Biochemist: The target is a putative polysaccharide synthesis-like protein from Photobacterium: MVNQLQYLQKAILKVGSNGGSKATTKSDAVTLLFSAALMCSPIAFANTSASDSTSVNVESAFTVQVFNSRSQTEHLQLNYTQAVRLEQVLADTVANLSLLTVSNAATNQPIYWTGASLFQGFPHPEKAHVVTQLEKTAQLVDVDEKGSFQQLAEQIDQYNIGARVFTPLDYDFVRIDKSSNPMVSAQQYSEPLTLVVPSRPDSVWVLGAIENNGKQPWQPRTSASKYLKQAGSTAYGDNSVTTVIQPDGTVEQHPIAYWNKSHMDIAPGAIVYLSFDNLPTGYRHLNDEIINLLRNKAL

The starting minibinder is: MPSDLAGLDDDNFDILDAPAAPDPERYEVEEYRAKLNGYDVYVFFFRNRATGRVDRGGLRVPDVRIDPRERRAIRKIIVALVRQ

Here is the predicted structure of the unmutated complex.
Amino acid sequence: MVNQLQYLQKAILKVGSNGGSKATTKSDAVTLLFSAALMCSPIAFANTSASDSTSVNVESAFTVQVFNSRSQTEHLQLNYTQAVRLEQVLADTVANLSLLTVSNAATNQPIYWTGASLFQGFPHPEKAHVVTQLEKTAQLVDVDEKGSFQQLAEQIDQYNIGARVFTPLDYDFVRIDKSSNPMVSAQQYSEPLTLVVPSRPDSVWVLGAIENNGKQPWQPRTSASKYLKQAGSTAYGDNSVTTVIQPDGTVEQHPIAYWNKSHMDIAPGAIVYLSFDNLPTGYRHLNDEIINLLRNKAL
Amino acid sequence: MPSDLAGLDDDNFDILDAPAAPDPERYEVEEYRAKLNGYDVYVFFFRNRATGRVDRGGLRVPDVRIDPRERRAIRKIIVALVRQ
Repeated sequence: MVNQLQYLQKAILKVGSNGGSKATTKSDAVTLLFSAALMCSPIAFANTSASDSTSVNVESAFTVQVFNSRSQTEHLQLNYTQAVRLEQVLADTVANLSLLTVSNAATNQPIYWTGASLFQGFPHPEKAHVVTQLEKTAQLVDVDEKGSFQQLAEQIDQYNIGARVFTPLDYDFVRIDKSSNPMVSAQQYSEPLTLVVPSRPDSVWVLGAIENNGKQPWQPRTSASKYLKQAGSTAYGDNSVTTVIQPDGTVEQHPIAYWNKSHMDIAPGAIVYLSFDNLPTGYRHLNDEIINLLRNKAL
Repeated sequence: MPSDLAGLDDDNFDILDAPAAPDPERYEVEEYRAKLNGYDVYVFFFRNRATGRVDRGGLRVPDVRIDPRERRAIRKIIVALVRQ
């Protein structure tokens, strides 16, 4: 019997081989792979083919900056002379991954694709507004609640929060599922485009109407209610449901009351957010604004 | 599209921490290996002996560092592949 495991392996390898290396050598796309600094001759970037598409190439030209972490200075710059498929951007990233991880003691760990993210600018346009709203709310609430708003404002202000593009980014899915492999161009997205392809974090963030806002160690098979208990219970937080923002930006409602509690997975790099119950008049939407901002956080 | 795999989706594709086969009197197990998202992956199809159809799939990722959402992402890749 032919081992069907070998057939599946061949199917996977065939798709990967076709997508990655061949796209970087196409004559219509001059893609140059560089160190962390942009270093291209104008001739190398210009599509000098006999085609009249030269003016289209100039209008379609764009760059993607690729980071392991937005907190680091080391990055790749991928230069494209025309629109390319998302698969091509990811293939070029994977092919040059060693350049990203040299200073961070490169490991055998794969890219944490669940936490991968794409941004069309930093900071997020609502970041300063949300921080200001939290600081203002802190002045309007009782002394017991003030600390949570101040801590949350401080945490959010420190985060790398950009204008996130929500699309599947895991390389093997994008190259297999054609509907998840869109064209990427300067006409579609605002530059600078930033791709973050992180290592697996060891933490979750626990934020909101709790005593201690911040990072906690990620624990396998641990529900939101345990993280919230470790952060310190308050009388001014929602006691029945919490919002979990997974590292891919998916927003979930996790039950936390003893009578409705069930296990729901929380990934490394997720945010557990406990909403404030009785916000001042004029701030009734603050919980939703915070959640909508936080799903745009880079790992 | 192979008709004996066409019924597989996320709802009938199990994540197997320990690769316990289903009832072996009812099911024949077909095993595959792949590398997906940087993980070594074992893929299982459980063929009903009575009908000859694949009723369920399964996957196992031996790397203990993987979290449940990463496993579900790999399942999604496998489902997309078999539906081609």

Structural biologist: Every structure and outcome here is a computational prediction, not a laboratory measurement.

Biochemist: What happens with A73H and L81Y, in the binder's first helix?

Structural biologist: A73 grazes target D170, while L81 nestles against target L8, A11, I12 and I176. The candidate is inferior to the start by the score. H73 hydrogen-bonds to D170, but Y81 loses L8 and I12, and that lost hydrophobic packing may outweigh the gain.

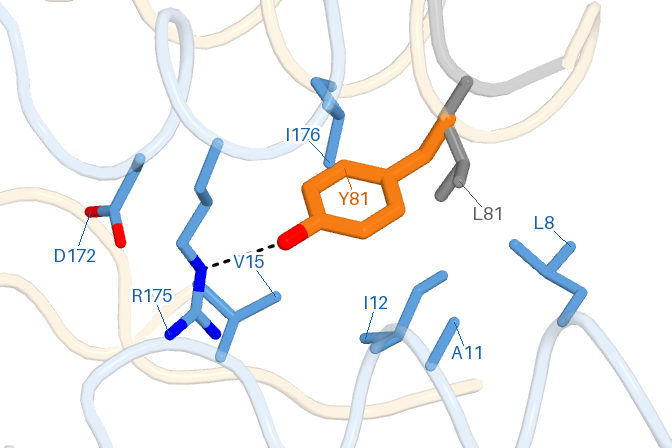
L81Y, with the old side chain gray, the new one orange, and target residues including L8, A11, I12 and I176 blue. These views use one predicted model apiece and draw its polar contacts as dashes; the description keeps to bonds found in a majority of the models.

Biochemist: And N37S with L81I?

Structural biologist: Binder loop residue N37 touches target W113 and hydrogen-bonds to D170 and, through backbone, D172. L81 sits as before. The pair is predicted to strengthen binding and becomes the incumbent. In a shifted pose, S37 keeps both bonds without touching W113, and I81 holds L8, I12 and I176. Either the smaller polar residue or the differently branched hydrophobe could fit better.

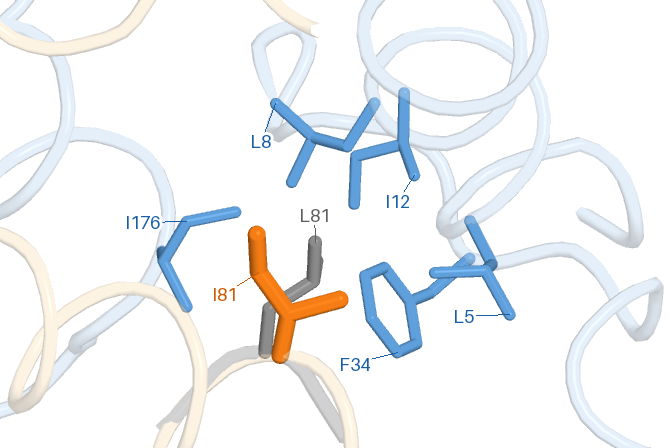
L81I near target L8, I12 and I176, with the old binder overlaid on the new pose.

Biochemist: What about R65M and E70L?

Structural biologist: Both engage target R200, loop residue R65 through a backbone hydrogen bond and helical E70 through a salt bridge. E70 also touches target Y112. The predicted effect is strongly negative, and no reliable pose emerges. Removing the charge that pairs with R200 is a plausible cause, though neither change is isolated.

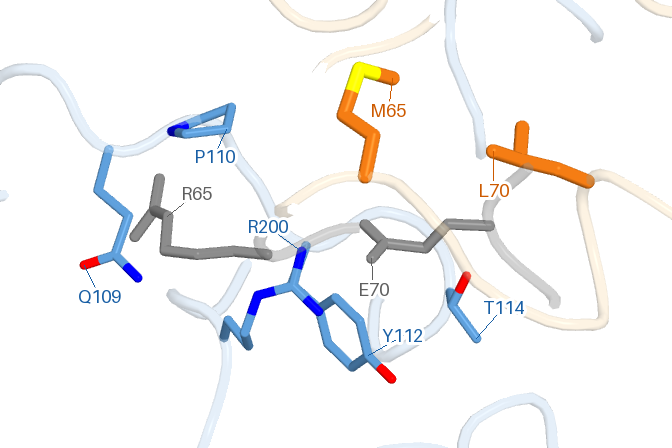
E70L and R65M overlaid on the earlier pose, near target Y112 and R200.

Biochemist: How do V29L and L36F fare, in the binder's second strand?

Structural biologist: V29 makes no lasting contact, and L36 leans on target D172. This candidate is expected to be a weaker binder than the incumbent. The pose moves, L29 stays unengaged, and F36 adds target I12, so the contacts don't explain the decline.

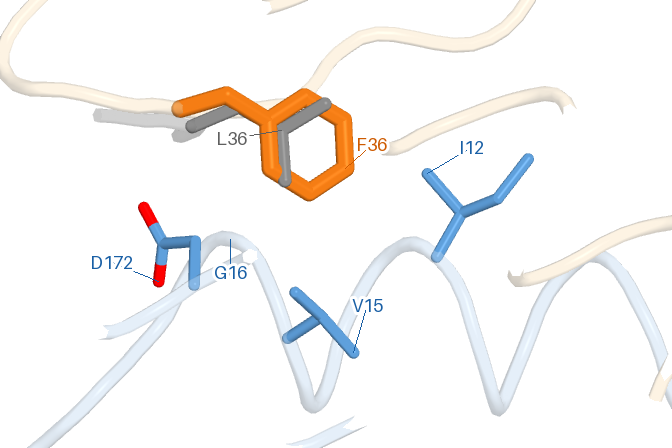
L36F beside target I12 and D172.

Biochemist: What do E28K and R69S do?

Structural biologist: Strand residue E28 has no regular partner. Helical R69 lies against target Q246 and A267 and forms salt bridges with D248 and E252. Together the changes are predicted to destabilize the complex. K28 remains unengaged, while S69 only skims target Y112, T114 and A267. Serine is probably too short to fill this site.

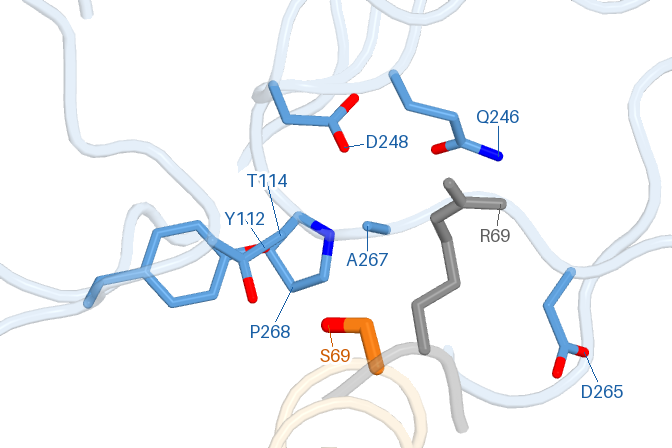
R69S among target Y112, T114, Q246, D248 and A267.

Biochemist: And R69Y alone, replacing that same salt-bridging arginine?

Structural biologist: It is superior by the score and becomes the incumbent. The pose adjusts, and Y69 rests against target T114, Q246, D248 and A267, hydrogen-bonding to D248 and T250. A broad ring with a polar tip apparently serves this site better than a positive charge.

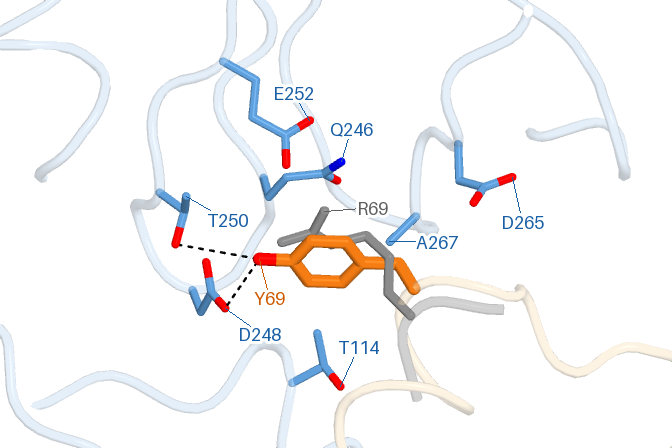
R69Y among target T114, Q246, D248, T250 and A267.

Biochemist: What about M1L and A21D, in the binder's loops?

Structural biologist: M1 brushes target N3, and A21 has no persistent contact. The predicted effect is neutral, so the incumbent stays. L1 reaches target Q9 and I12 in an altered pose, while D21 finds no partner. The added packing seems to matter little.

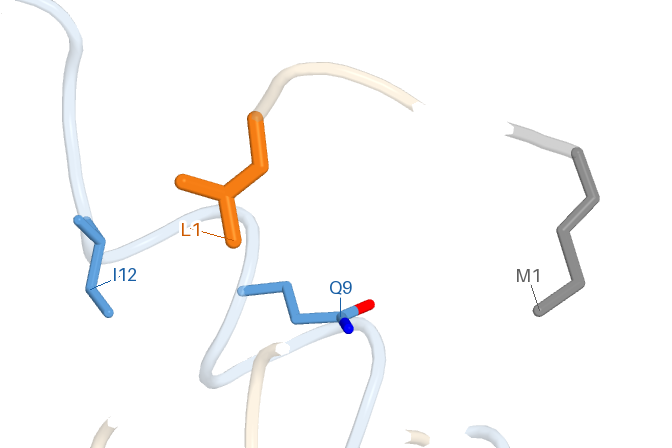
M1L near target Q9 and I12, with the old binder overlaid on the new pose.

Biochemist: And L5T with I81F?

Structural biologist: The binder's loop residue L5 grazes the target's Q4 and L5, and I81 now contacts target L8 and I176. By the score this is a tie, and neither change is kept. T5 disengages, and F81 retains both partners, although binder K76 and Q84 lose contacts. Position 81 may tolerate a ring provided it still reaches L8.

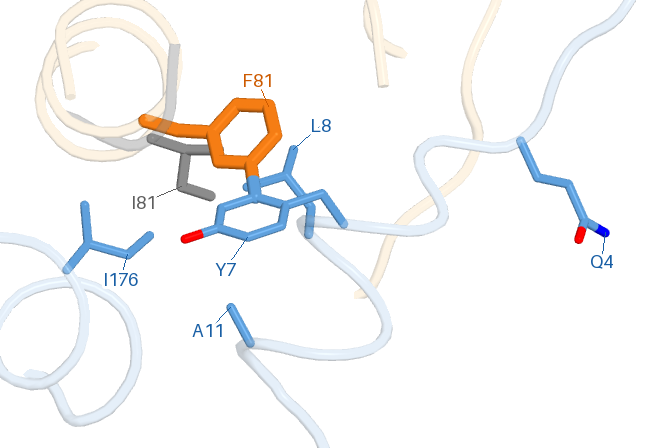
I81F beside target L8 and I176.

Biochemist: How does K35V compare?

Structural biologist: K35, on the second strand, hardly reaches target D172. Predicted binding is essentially unchanged. V35 only brushes target I12 and D172, suggesting a peripheral position, and binder Y39 loses a hydrogen bond to target R200 at little apparent cost.

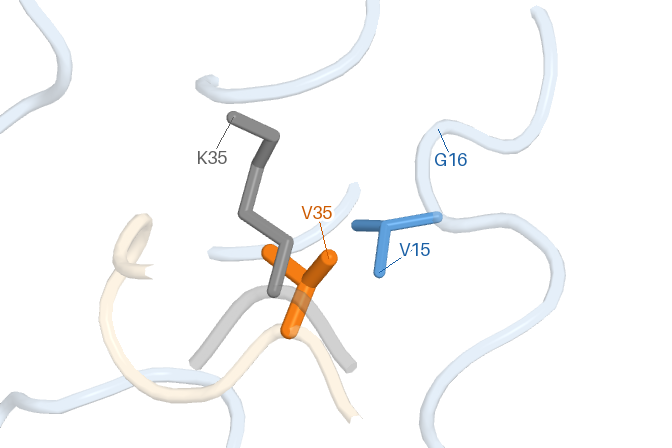
K35V near target V15 and G16.

Biochemist: What about R65N, at the backbone hydrogen bond to target R200?

Structural biologist: The candidate is level with the incumbent by the score. N65 preserves that bond, which apparently doesn't need arginine. That points toward E70L in the earlier pair, without clearing methionine.

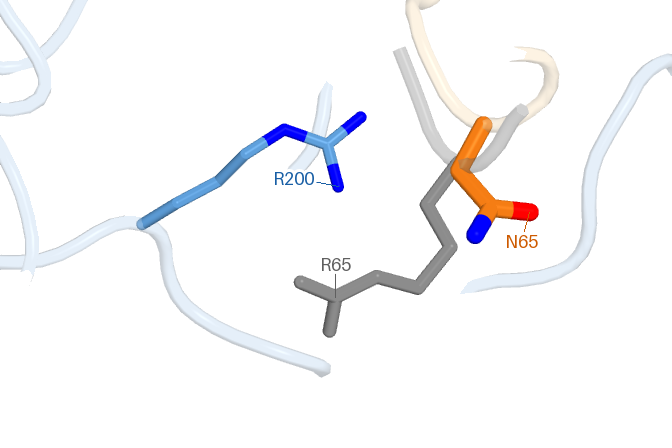
R65N beside target R200.

Biochemist: And Y69L with R83L, both in the helix?

Structural biologist: Y69 has its packing and its hydrogen bonds to target D248 and T250, whereas R83 has no regular partner. The predicted effect is negative. L69 still touches target T114, Q246 and A267 but cannot make those bonds, and L83 stays unengaged. The missing hydroxyl is a likely cause, though R83L could contribute.

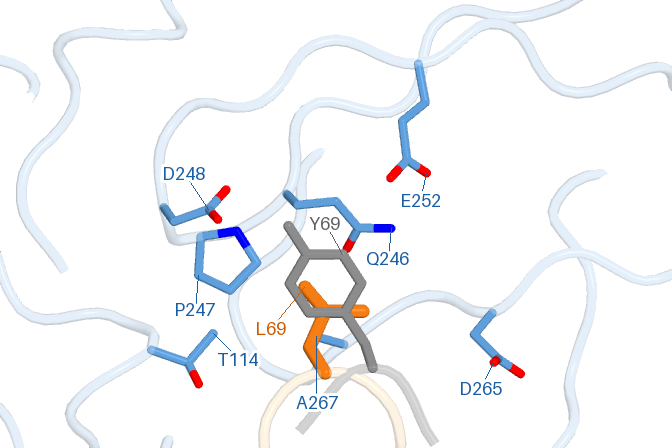
Y69L among target T114, Q246, D248 and A267.

Biochemist: What follows from A80Y and Q84S?

Structural biologist: Helical A80 touches target F173, and terminal Q84 rests on target I176, hydrogen-bonding to its backbone. This is expected to be a much weaker binder. Y80 gains target I176 and a hydrogen bond to D177, but S84 merely grazes target Q4. As the pose shifts, binder Y69 loses target T250 and binder K76 loses F173. Added bulk, the lost terminal bond or both may be responsible.

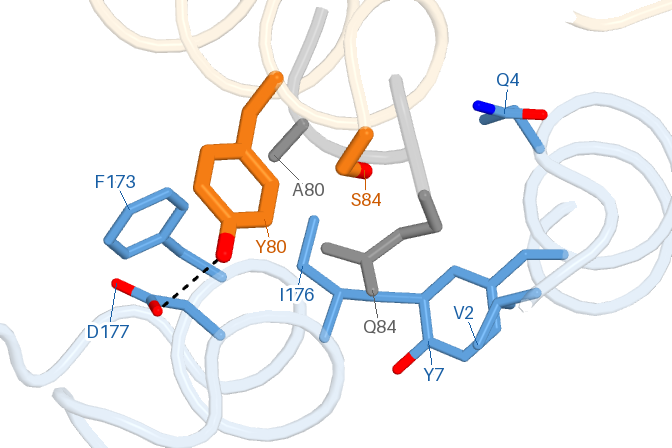
A80Y and Q84S near target Q4, F173, I176 and D177.

Biochemist: And M1L alone, where methionine brushes target N3?

Structural biologist: The score hardly moves. L1 meets target Q9, and binder E31 gains a backbone bond to target V15, but binder Y39 and Q84 lose hydrogen bonds. Gains and losses may cancel.

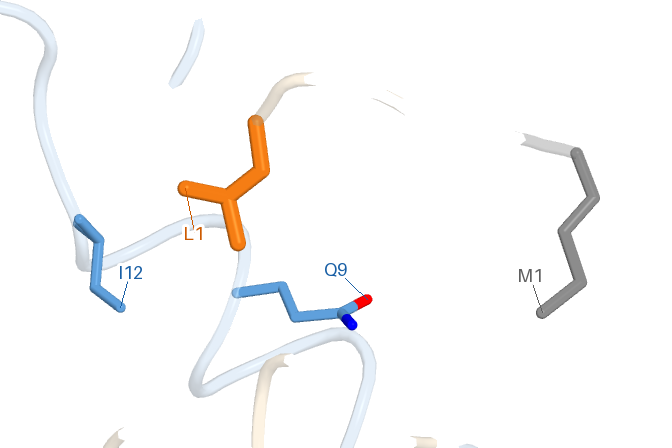
M1L beside target Q9 and I12, with the old binder superimposed on the new pose.

Biochemist: What about K35I, at that faint contact with target D172?

Structural biologist: No appreciable effect is predicted. I35 makes the same marginal contact, so the hydrophobic side chain probably has little to grip.

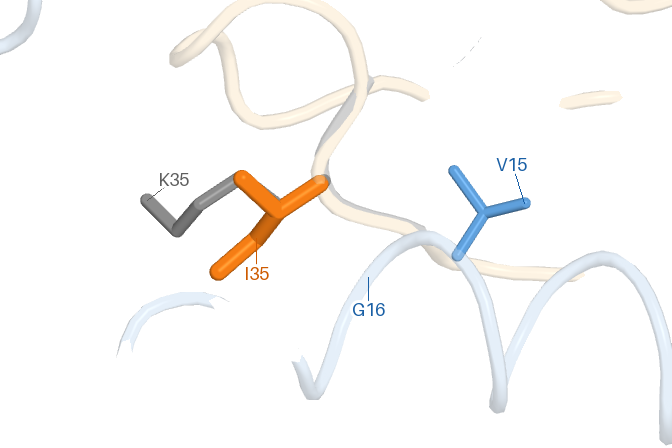
K35I near target V15 and G16.

Biochemist: How does S37D fare?

Structural biologist: S37 hydrogen-bonds to target D170 and, through backbone, D172. The change is predicted to weaken binding. D37 touches target W113 and keeps the backbone bond, but loses the D170 bond and places a negative charge beside both aspartates. Repulsion is the likely reason.

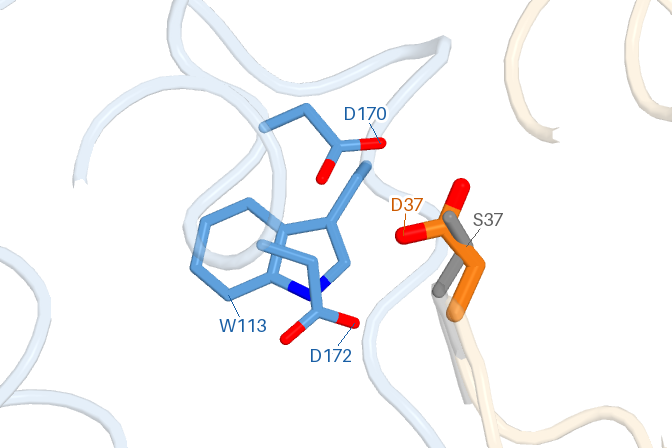
S37D beside target W113, D170 and D172.

Biochemist: And A34L with K76L?

Structural biologist: Strand residue A34 sits against target I12, and helical K76 against target F173. The candidate is inferior by the score. In a shifted pose, L34 meets target Q4 and L8 instead, and L76 scarcely reaches F173. Extra bulk at 34 or shorter reach at 76 could explain it.

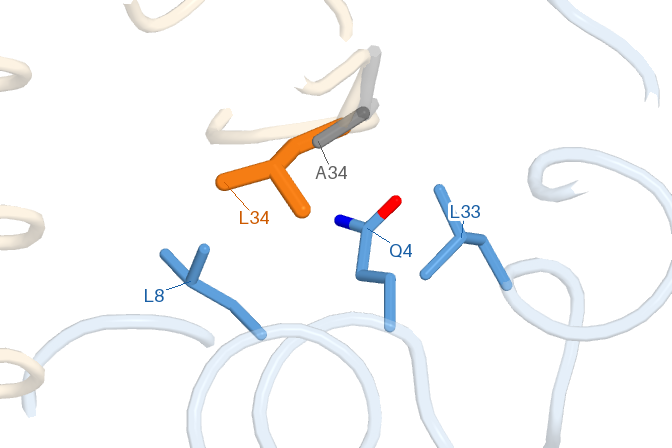
A34L near target Q4 and L8, with the old binder overlaid on the new pose.

Biochemist: What about K35P and R72F?

Structural biologist: K35 skims target D172, and helical R72 forms a salt bridge with target D265. The pair is predicted to destabilize the complex greatly. P35 remains marginal, F72 only grazes D265, and binder Y69 loses its packing against target D248 and its bond to T250. The broken salt bridge may be to blame, or proline may distort the strand.

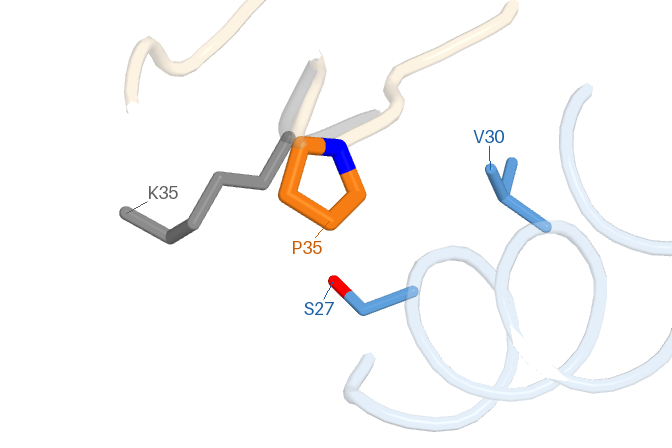
K35P near target S27 and V30, with the old binder overlaid on the new pose.

Biochemist: Which design comes out best overall?

Structural biologist: The incumbent carrying N37S, R69Y and L81I. It has a confidently predicted interface and is expected to be a stronger binder than the start: MPSDLAGLDDDNFDILDAPAAPDPERYEVEEYRAKLSGYDVYVFFFRNRATGRVDRGGLRVPDVRIDPYERRAIRKIIVAIVRQ

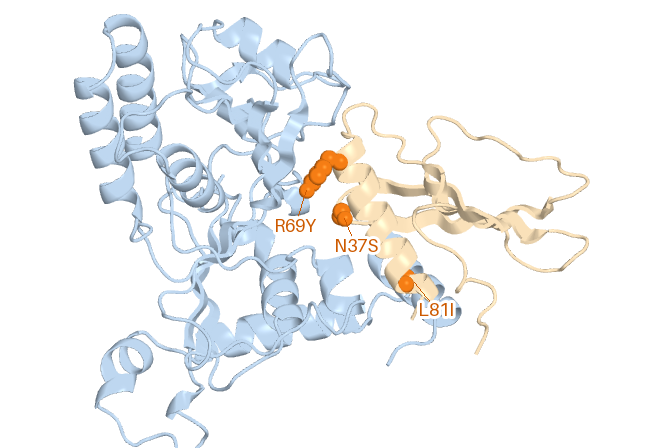
The final complex, with the target pale blue, the binder pale orange, and side chains that differ from the start as orange spheres.

Biochemist: So what does this target want from a binder?

Structural biologist: The predictions favor a helix with polar contacts at one end and hydrophobic packing at the other. The clearest preference is tyrosine at binder position 69, combining packing with hydrogen bonds to target D248 and T250. In the loop, position 37 suits a neutral hydrogen bonder such as serine, and a negative charge there, beside target D170 and D172, is best avoided.

Paired changes suggest the rest less firmly: an acid at 70 for target R200, a base at 72 for target D265, a long side chain at 76 for target F173, a hydrophobe at 81 spanning target L8 and I176, and glutamine at 84 for the I176 backbone. The predictions disfavor candidates with added bulk at 34, 36 or 80, tyrosine at 81, or proline at 35. They are largely indifferent to leucine at 1, valine or isoleucine at 35, and asparagine at 65.